# Reading the interface between a minibinder and YoeB

The starting design is a 67-residue helical minibinder set against endoribonuclease YoeB from Aerococcaceae.

Target sequence: MKIHWSRRAVIEREYWKEHNPKVYDKLYQLLGAIKETPYQGLGKREALKFDLSGYWSRRLTRQDRLVYRVTDQAIEVLSCKYHY

Starting binder sequence: SEEELEAEDAETAQEILEAIADVQNEKAEERGEADTAEGRARLRRRARRFIAKNHESFKALLREERQ

The two are predicted to dock like this:
Amino acid sequence: MKIHWSRRAVIEREYWKEHNPKVYDKLYQLLGAIKETPYQGLGKREALKFDLSGYWSRRLTRQDRLVYRVTDQAIEVLSCKYHY
Amino acid sequence: SEEELEAEDAETAQEILEAIADVQNEKAEERGEADTAEGRARLRRRARRFIAKNHESFKALLREERQ
Repeated sequence: MKIHWSRRAVIEREYWKEHNPKVYDKLYQLLGAIKETPYQGLGKREALKFDLSGYWSRRLTRQDRLVYRVTDQAIEVLSCKYHY
Repeated sequence: SEEELEAEDAETAQEILEAIADVQNEKAEERGEADTAEGRARLRRRARRFIAKNHESFKALLREERQ
């Protein structure tokens, strides 16, 4: 299963890589967990489920969320940083 | 407070809906729908309408899932 990054998500990922490596590491830890259990919308206190086109979110930092969608072929990351 | 939670839900709903709209527009760009200034303006209006249409119901969903 591949990870596909939206244009804004690439910019946000690179921001974390350069300015907060711990958050960058957390981002990949979450993606790894999603990859292991992609259809399990259960369990996580911070995970949000909504049926607006099958999108999900998980808290990445106090202010930021990983917003994503799972397809048969990929985890599509839509965003991973709050824009102030 | 209840007001603070409401504001947080509103901000969360806005951010998530904006992320969805951005990806929808990215796909429309790949189809050539943003090649002109008029096309780009149309996509911006569509994104604003999408967010406005769904904001209250999505905020309510976030509030419901908090409980």

All structures and binding effects described here are predicted by computation and have not been measured in a laboratory.

Helix 1 of the binder supplies most of the interface. Its I16, I20 and V23 cover a largely hydrophobic surface formed by target F50, Y55, V67 and L78. Its acidic D22, E26 and E29 face target R7 and R8, while its E15 lies against target Y82. From helix 2, binder F58, L61 and L62 meet the target loop carrying L48, F50 and L52.

Each variant makes one edit to the template, the best design so far. Edited positions always belong to the binder.

## E11R

Binder E11, on helix 1, only grazes target Y82. With arginine here the variant ranks better and becomes the template. R11 makes no stable contact in this model, so direct contacts do not explain the gain.

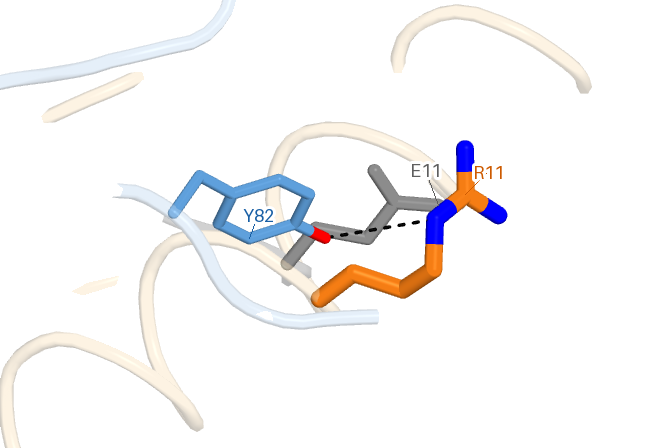
E11R beside target Y82, with the old side chain in gray, the new one in orange and the target residue in blue. The close-ups each come from a single predicted structure, whose polar contacts are dashed; the text goes by what most predictions agree on, which may be fewer bonds.

## F50N

The binder's own F50, on helix 2, rests against target L52. Changing it to asparagine ranks worse. N50 has no lasting hold on the target, probably because a small polar group cannot cover leucine as the ring does.

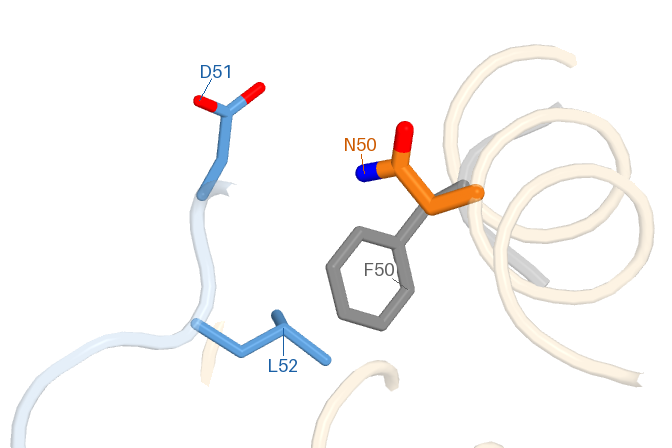
F50N with target D51 and L52.

## K27Y

Tyrosine replaces binder K27, a helix 1 residue that forms a salt bridge with target E76 but also sits near the positive charge of target R69. The variant ranks worse. Y27 hydrogen-bonds to target E76, and binder E26 gains contact with target S6, but these apparently do not make up for the charge pair.

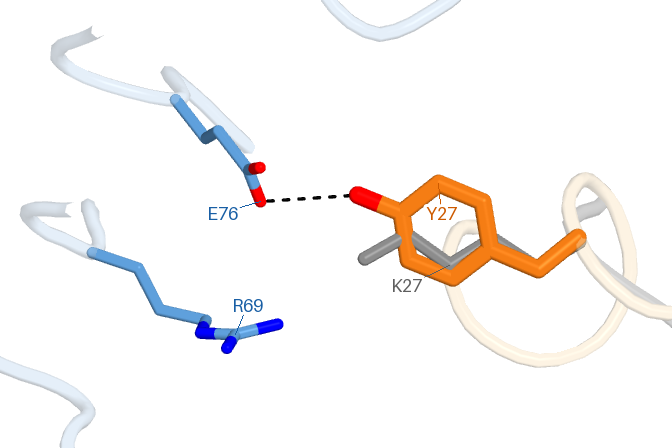
K27Y with target R69 and E76.

## K27G

Glycine removes the same lysine side chain, along with its attraction to target E76 and repulsion from target R69. This ranks worse than the template. G27 makes no steady contact, suggesting that the salt bridge outweighs the repulsion, although glycine may also loosen the helix.

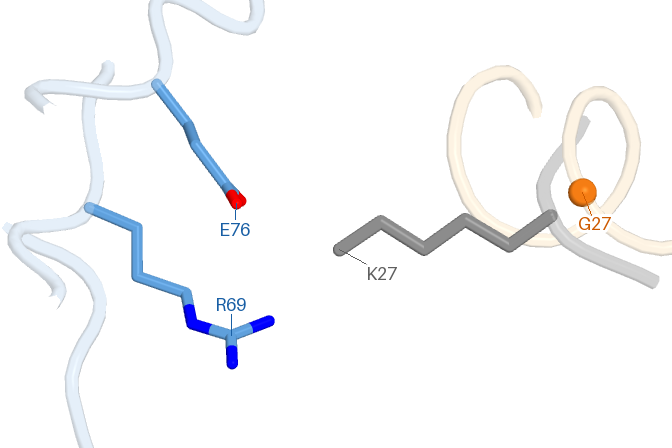
K27G with target R69 and E76.

## D22Y

On helix 1, binder D22 forms a salt bridge with target R8. Tyrosine in its place ranks far worse. The binder can no longer be placed reliably, so there are no new contacts to read. Lost charge pairing and added bulk are both plausible causes.

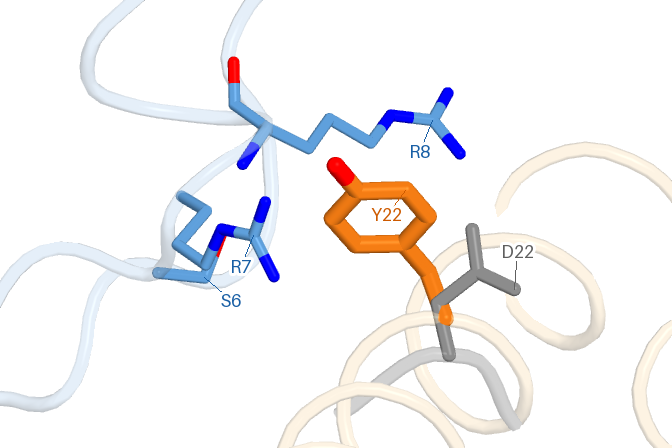
D22Y with target S6, R7 and R8.

## H55L

Binder H55, on helix 2, has no regular partner on the target and here becomes leucine. The ranking is about the same, and the template keeps histidine. L55 does not engage the target either, which probably explains the tolerance.

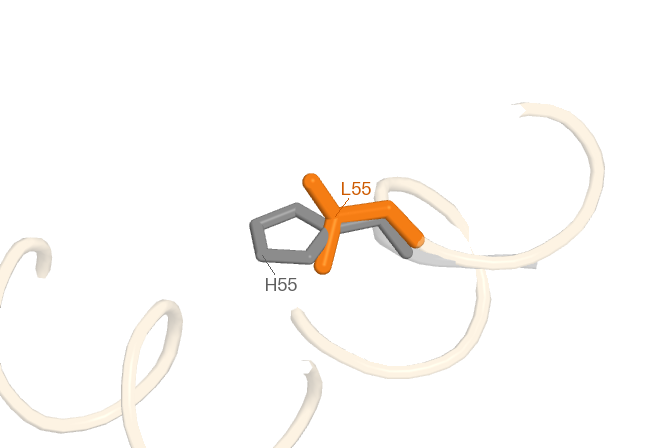
H55L, with no target residue near enough to be drawn.

## E29Y

This edit puts tyrosine in place of binder E29, which reaches from helix 1 to form a salt bridge with target R7. The result ranks far worse. No dependable model of the complex emerges, but a bulky ring may be a poor substitute for a flexible polar partner to the arginine.

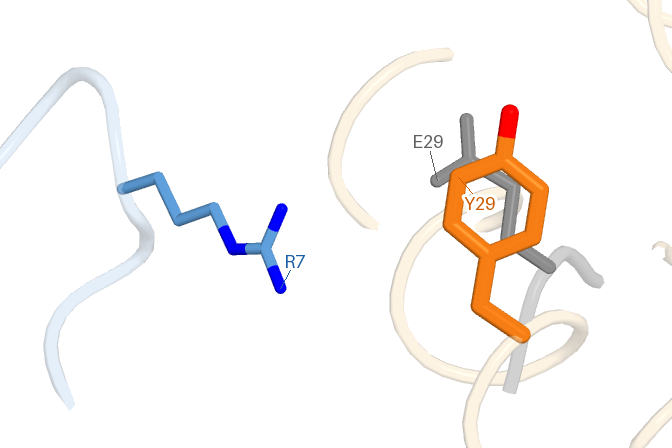
E29Y with target R7.

## F58V

Binder F58, on helix 2, leans on target L52. Shrinking it to valine ranks better, and the edit joins E11R in the template. V58 and binder L61 now both contact target F50, while binder E15 gains contact with target Y84 and a hydrogen bond to its backbone. The smaller side chain may let the whole binder settle into a closer fit.

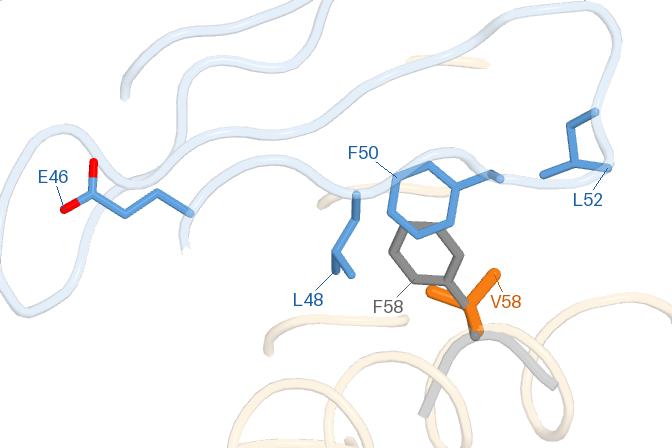
F58V with target E46, L48, F50 and L52.

## E65Q

Near the end of helix 2, binder E65 touches target L48 and forms a salt bridge with target R65. Glutamine, similar in shape but neutral, ranks worse. Q65 still touches target L48 and hydrogen-bonds to the backbone of target A47, but the salt bridge is gone and binder E15 no longer lies against target Y84. The missing charge is the likely cost.

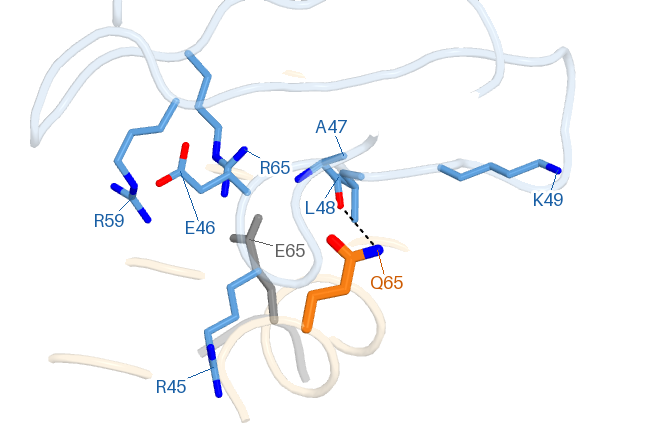
E65Q with target residues including A47, L48, R59 and R65.

## A19E

Binder A19, on helix 1, sits just within reach of target R8, L78 and S79. The glutamate variant ranks far worse and yields no trustworthy placement. Although an acid might pair with the nearby arginine, there is probably too little room for it.

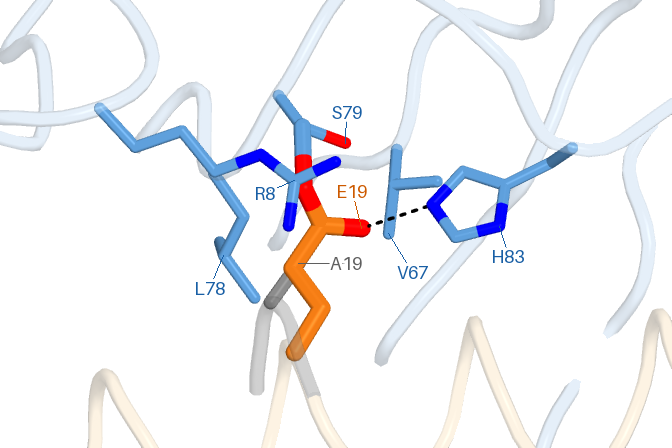
A19E with target R8, V67, L78, S79 and H83.

## E26T

From helix 1, binder E26 lies along target R7 and hydrogen-bonds to its backbone. Substituting threonine gives a far worse ranking. T26 only brushes that arginine, and binder E15 loses its contacts with target Y84. Threonine is probably too short to reach the target backbone.

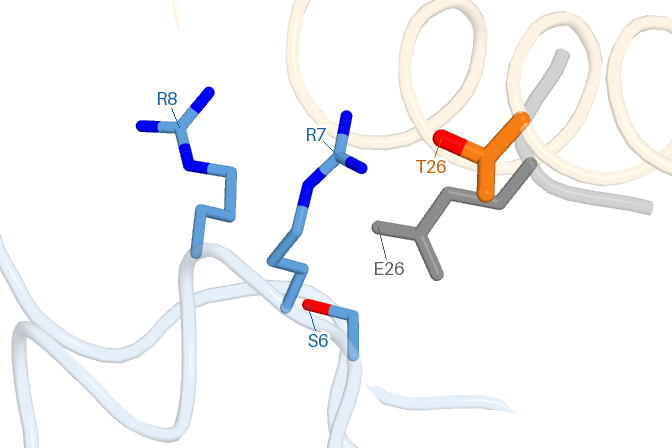
E26T with target S6, R7 and R8.

## A19M

Methionine brings a long, uncharged side chain to binder A19, which lightly touches target R8, L78 and S79. It ranks far worse. M19 contacts target S79, and binder V23, Q24 and E30 gain interactions with target S6, Y55 and R7, respectively. However, binder E26 loses its backbone bond to target R7, and binder E15 loses target Y84. Taken with A19E, this suggests that bulk here pushes the binder out of position.

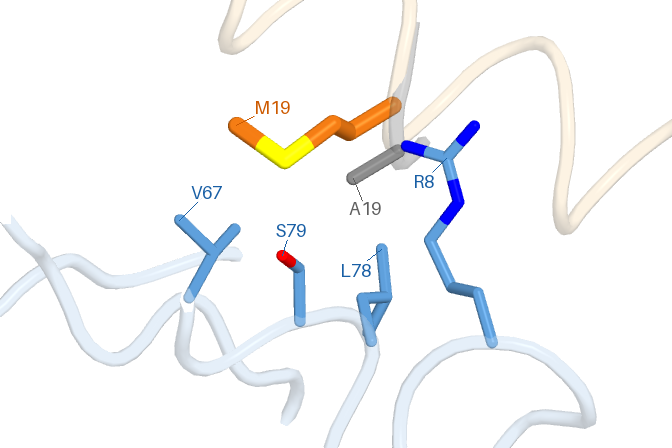
A19M with target R8, V67, L78 and S79.

## E26V

Valine now replaces binder E26, the residue that contacts target R7 and bonds to its backbone. The variant ranks far worse. V26 still rests against the arginine, but its side chain cannot hydrogen-bond, and binder E15 loses its bond to the backbone of target Y84. Both edits at position 26 point to glutamate's hydrogen bond as the feature that matters.

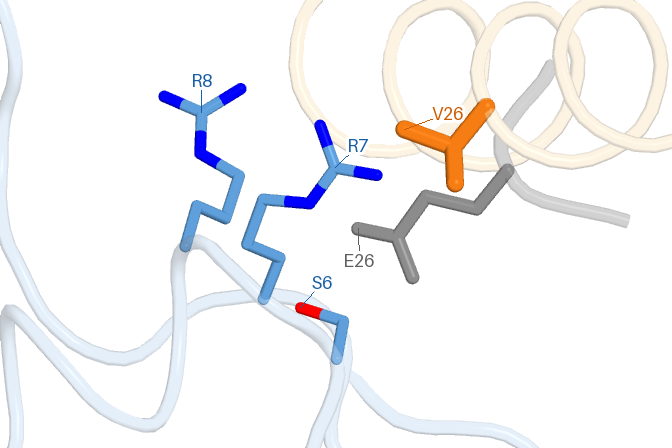
E26V with target S6, R7 and R8.

## V23W

Binder V23, on helix 1, contacts target L78. Enlarging it to tryptophan ranks better, so the template takes this edit too. W23 spans target S6, E76 and L78 and hydrogen-bonds to E76. Binder K27 loses both its salt bridge to target E76 and its closeness to target R69. The indole ring probably suits this site by covering more surface while offering a hydrogen-bond donor.

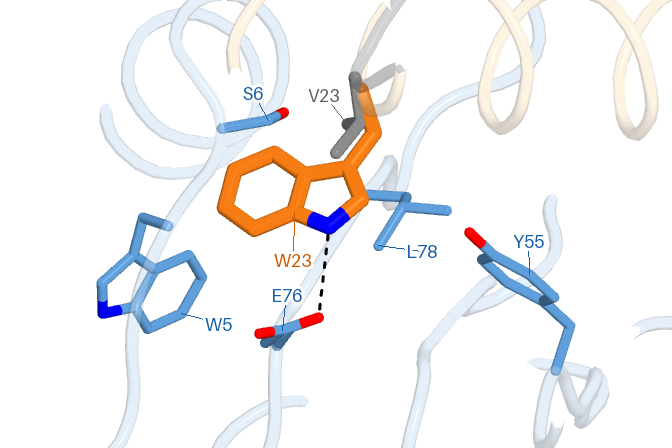
V23W with target W5, S6, Y55, E76 and L78.

## L17F

Binder L17, on helix 1, makes glancing contact with target L52. With phenylalanine here, the design ranks worse. F17 finds no consistent partner, although binder Q24 and F50 both gain interactions with target Y55. The contacts leave the decline unexplained.

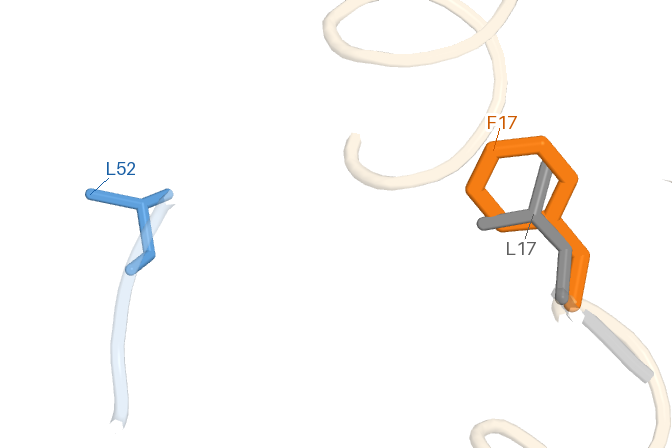
L17F with target L52.

## E29Q

Glutamine neutralizes binder E29, the salt-bridge partner of target R7. The ranking hardly moves, and the template keeps glutamate. Q29 hydrogen-bonds to the same arginine. Elsewhere, binder K53 pairs with target D51, while binder I16 and L61 lose target F50 and binder E18 loses its bond to target Y84. Set beside E29Y, this suggests that a flexible polar side chain can serve here without a charge.

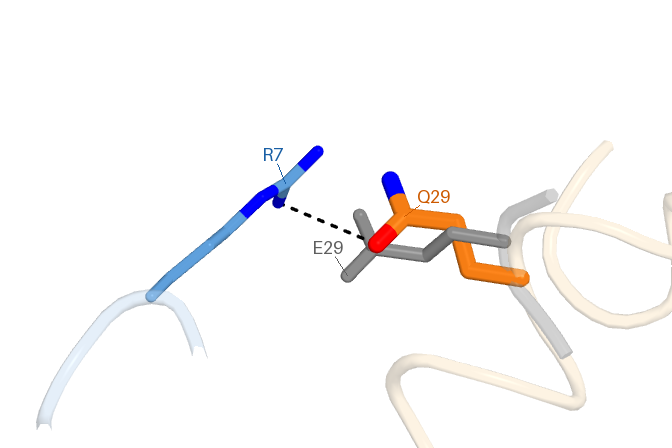
E29Q with target R7.

## E65W

In the current template, binder E65 forms salt bridges with target R59 and R65, touches target L48 and makes a backbone hydrogen bond with target R45. Tryptophan here ranks worse. W65 spreads over target R45, E46, A47 and L48 without the salt bridges, and binder E15 and E18 each lose an interaction with target Y84. As with E65Q, other contacts seem unable to replace the negative charge.

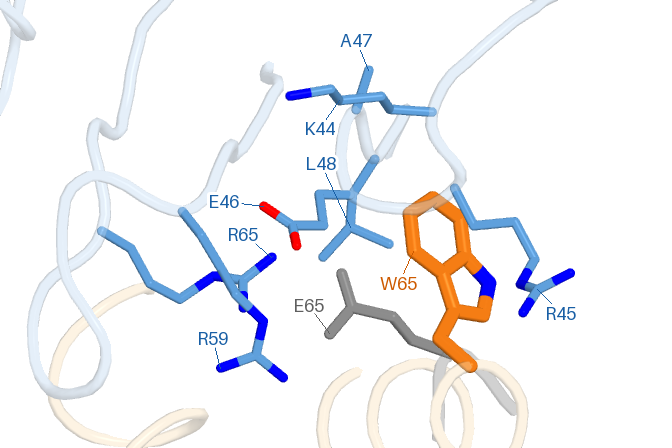
E65W with target K44 through L48, R59 and R65.

## E15H

Binder E15 forms a salt bridge with target R8, lies against target Y82, H83 and Y84, and bonds to the H83 backbone. The histidine variant ranks about level with the template and is not carried forward. H15 keeps target Y82 and hydrogen-bonds to target S79 and the backbone of target K81. These bonds may offset the losses, which include binder E18's bond to target Y84 and binder E26's contact with target S6.

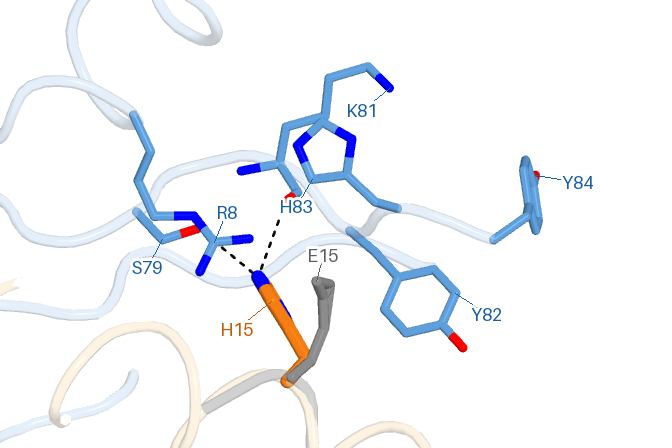
E15H with target R8, S79, K81, Y82, H83 and Y84.

## The final design and what YoeB wants

The best design carries E11R, F58V and V23W. It ranks far better than the start, and its interface is predicted with confidence.

Final binder sequence: SEEELEAEDARTAQEILEAIADWQNEKAEERGEADTAEGRARLRRRARRFIAKNHESVKALLREERQ

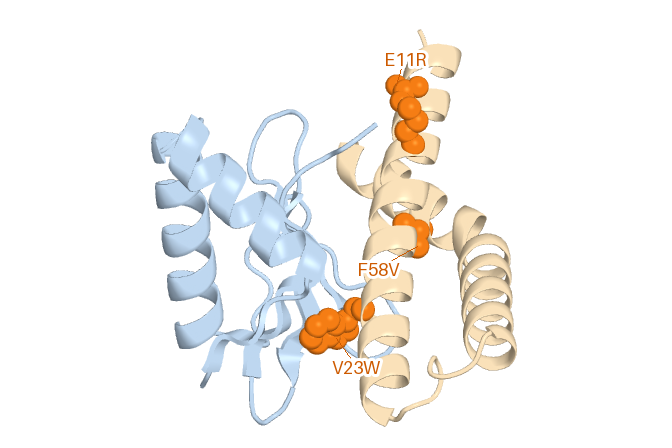
The final complex, with the target in pale blue, the binder in pale orange and the side chains that differ from the start as orange spheres.

The predictions favor a hydrophobic center, with binder I16, I20, V58, L61 and L62 covering target L48, F50, Y55, V67 and L78. Size needs choosing site by site: a small alanine at binder position 19, a broad tryptophan that can bond to target E76 at 23, and valine over phenylalanine at 58.

Around that center, they favor acids facing the target's arginines: binder D22 near target R8, binder E26 reaching the backbone of target R7, and binder E65 pairing with target R59 and R65. Binder positions 15 and 29 tolerate histidine and glutamine, respectively, which still form hydrogen bonds. Arginine is preferred at binder position 11 and bonds to target Y82 in the final model.

On the binder, the predictions argue against enlarging A19, shortening E26, neutralizing E65 or placing tyrosine at 22 or 29. They also favor keeping L17, K27 and F50 over the replacements tried.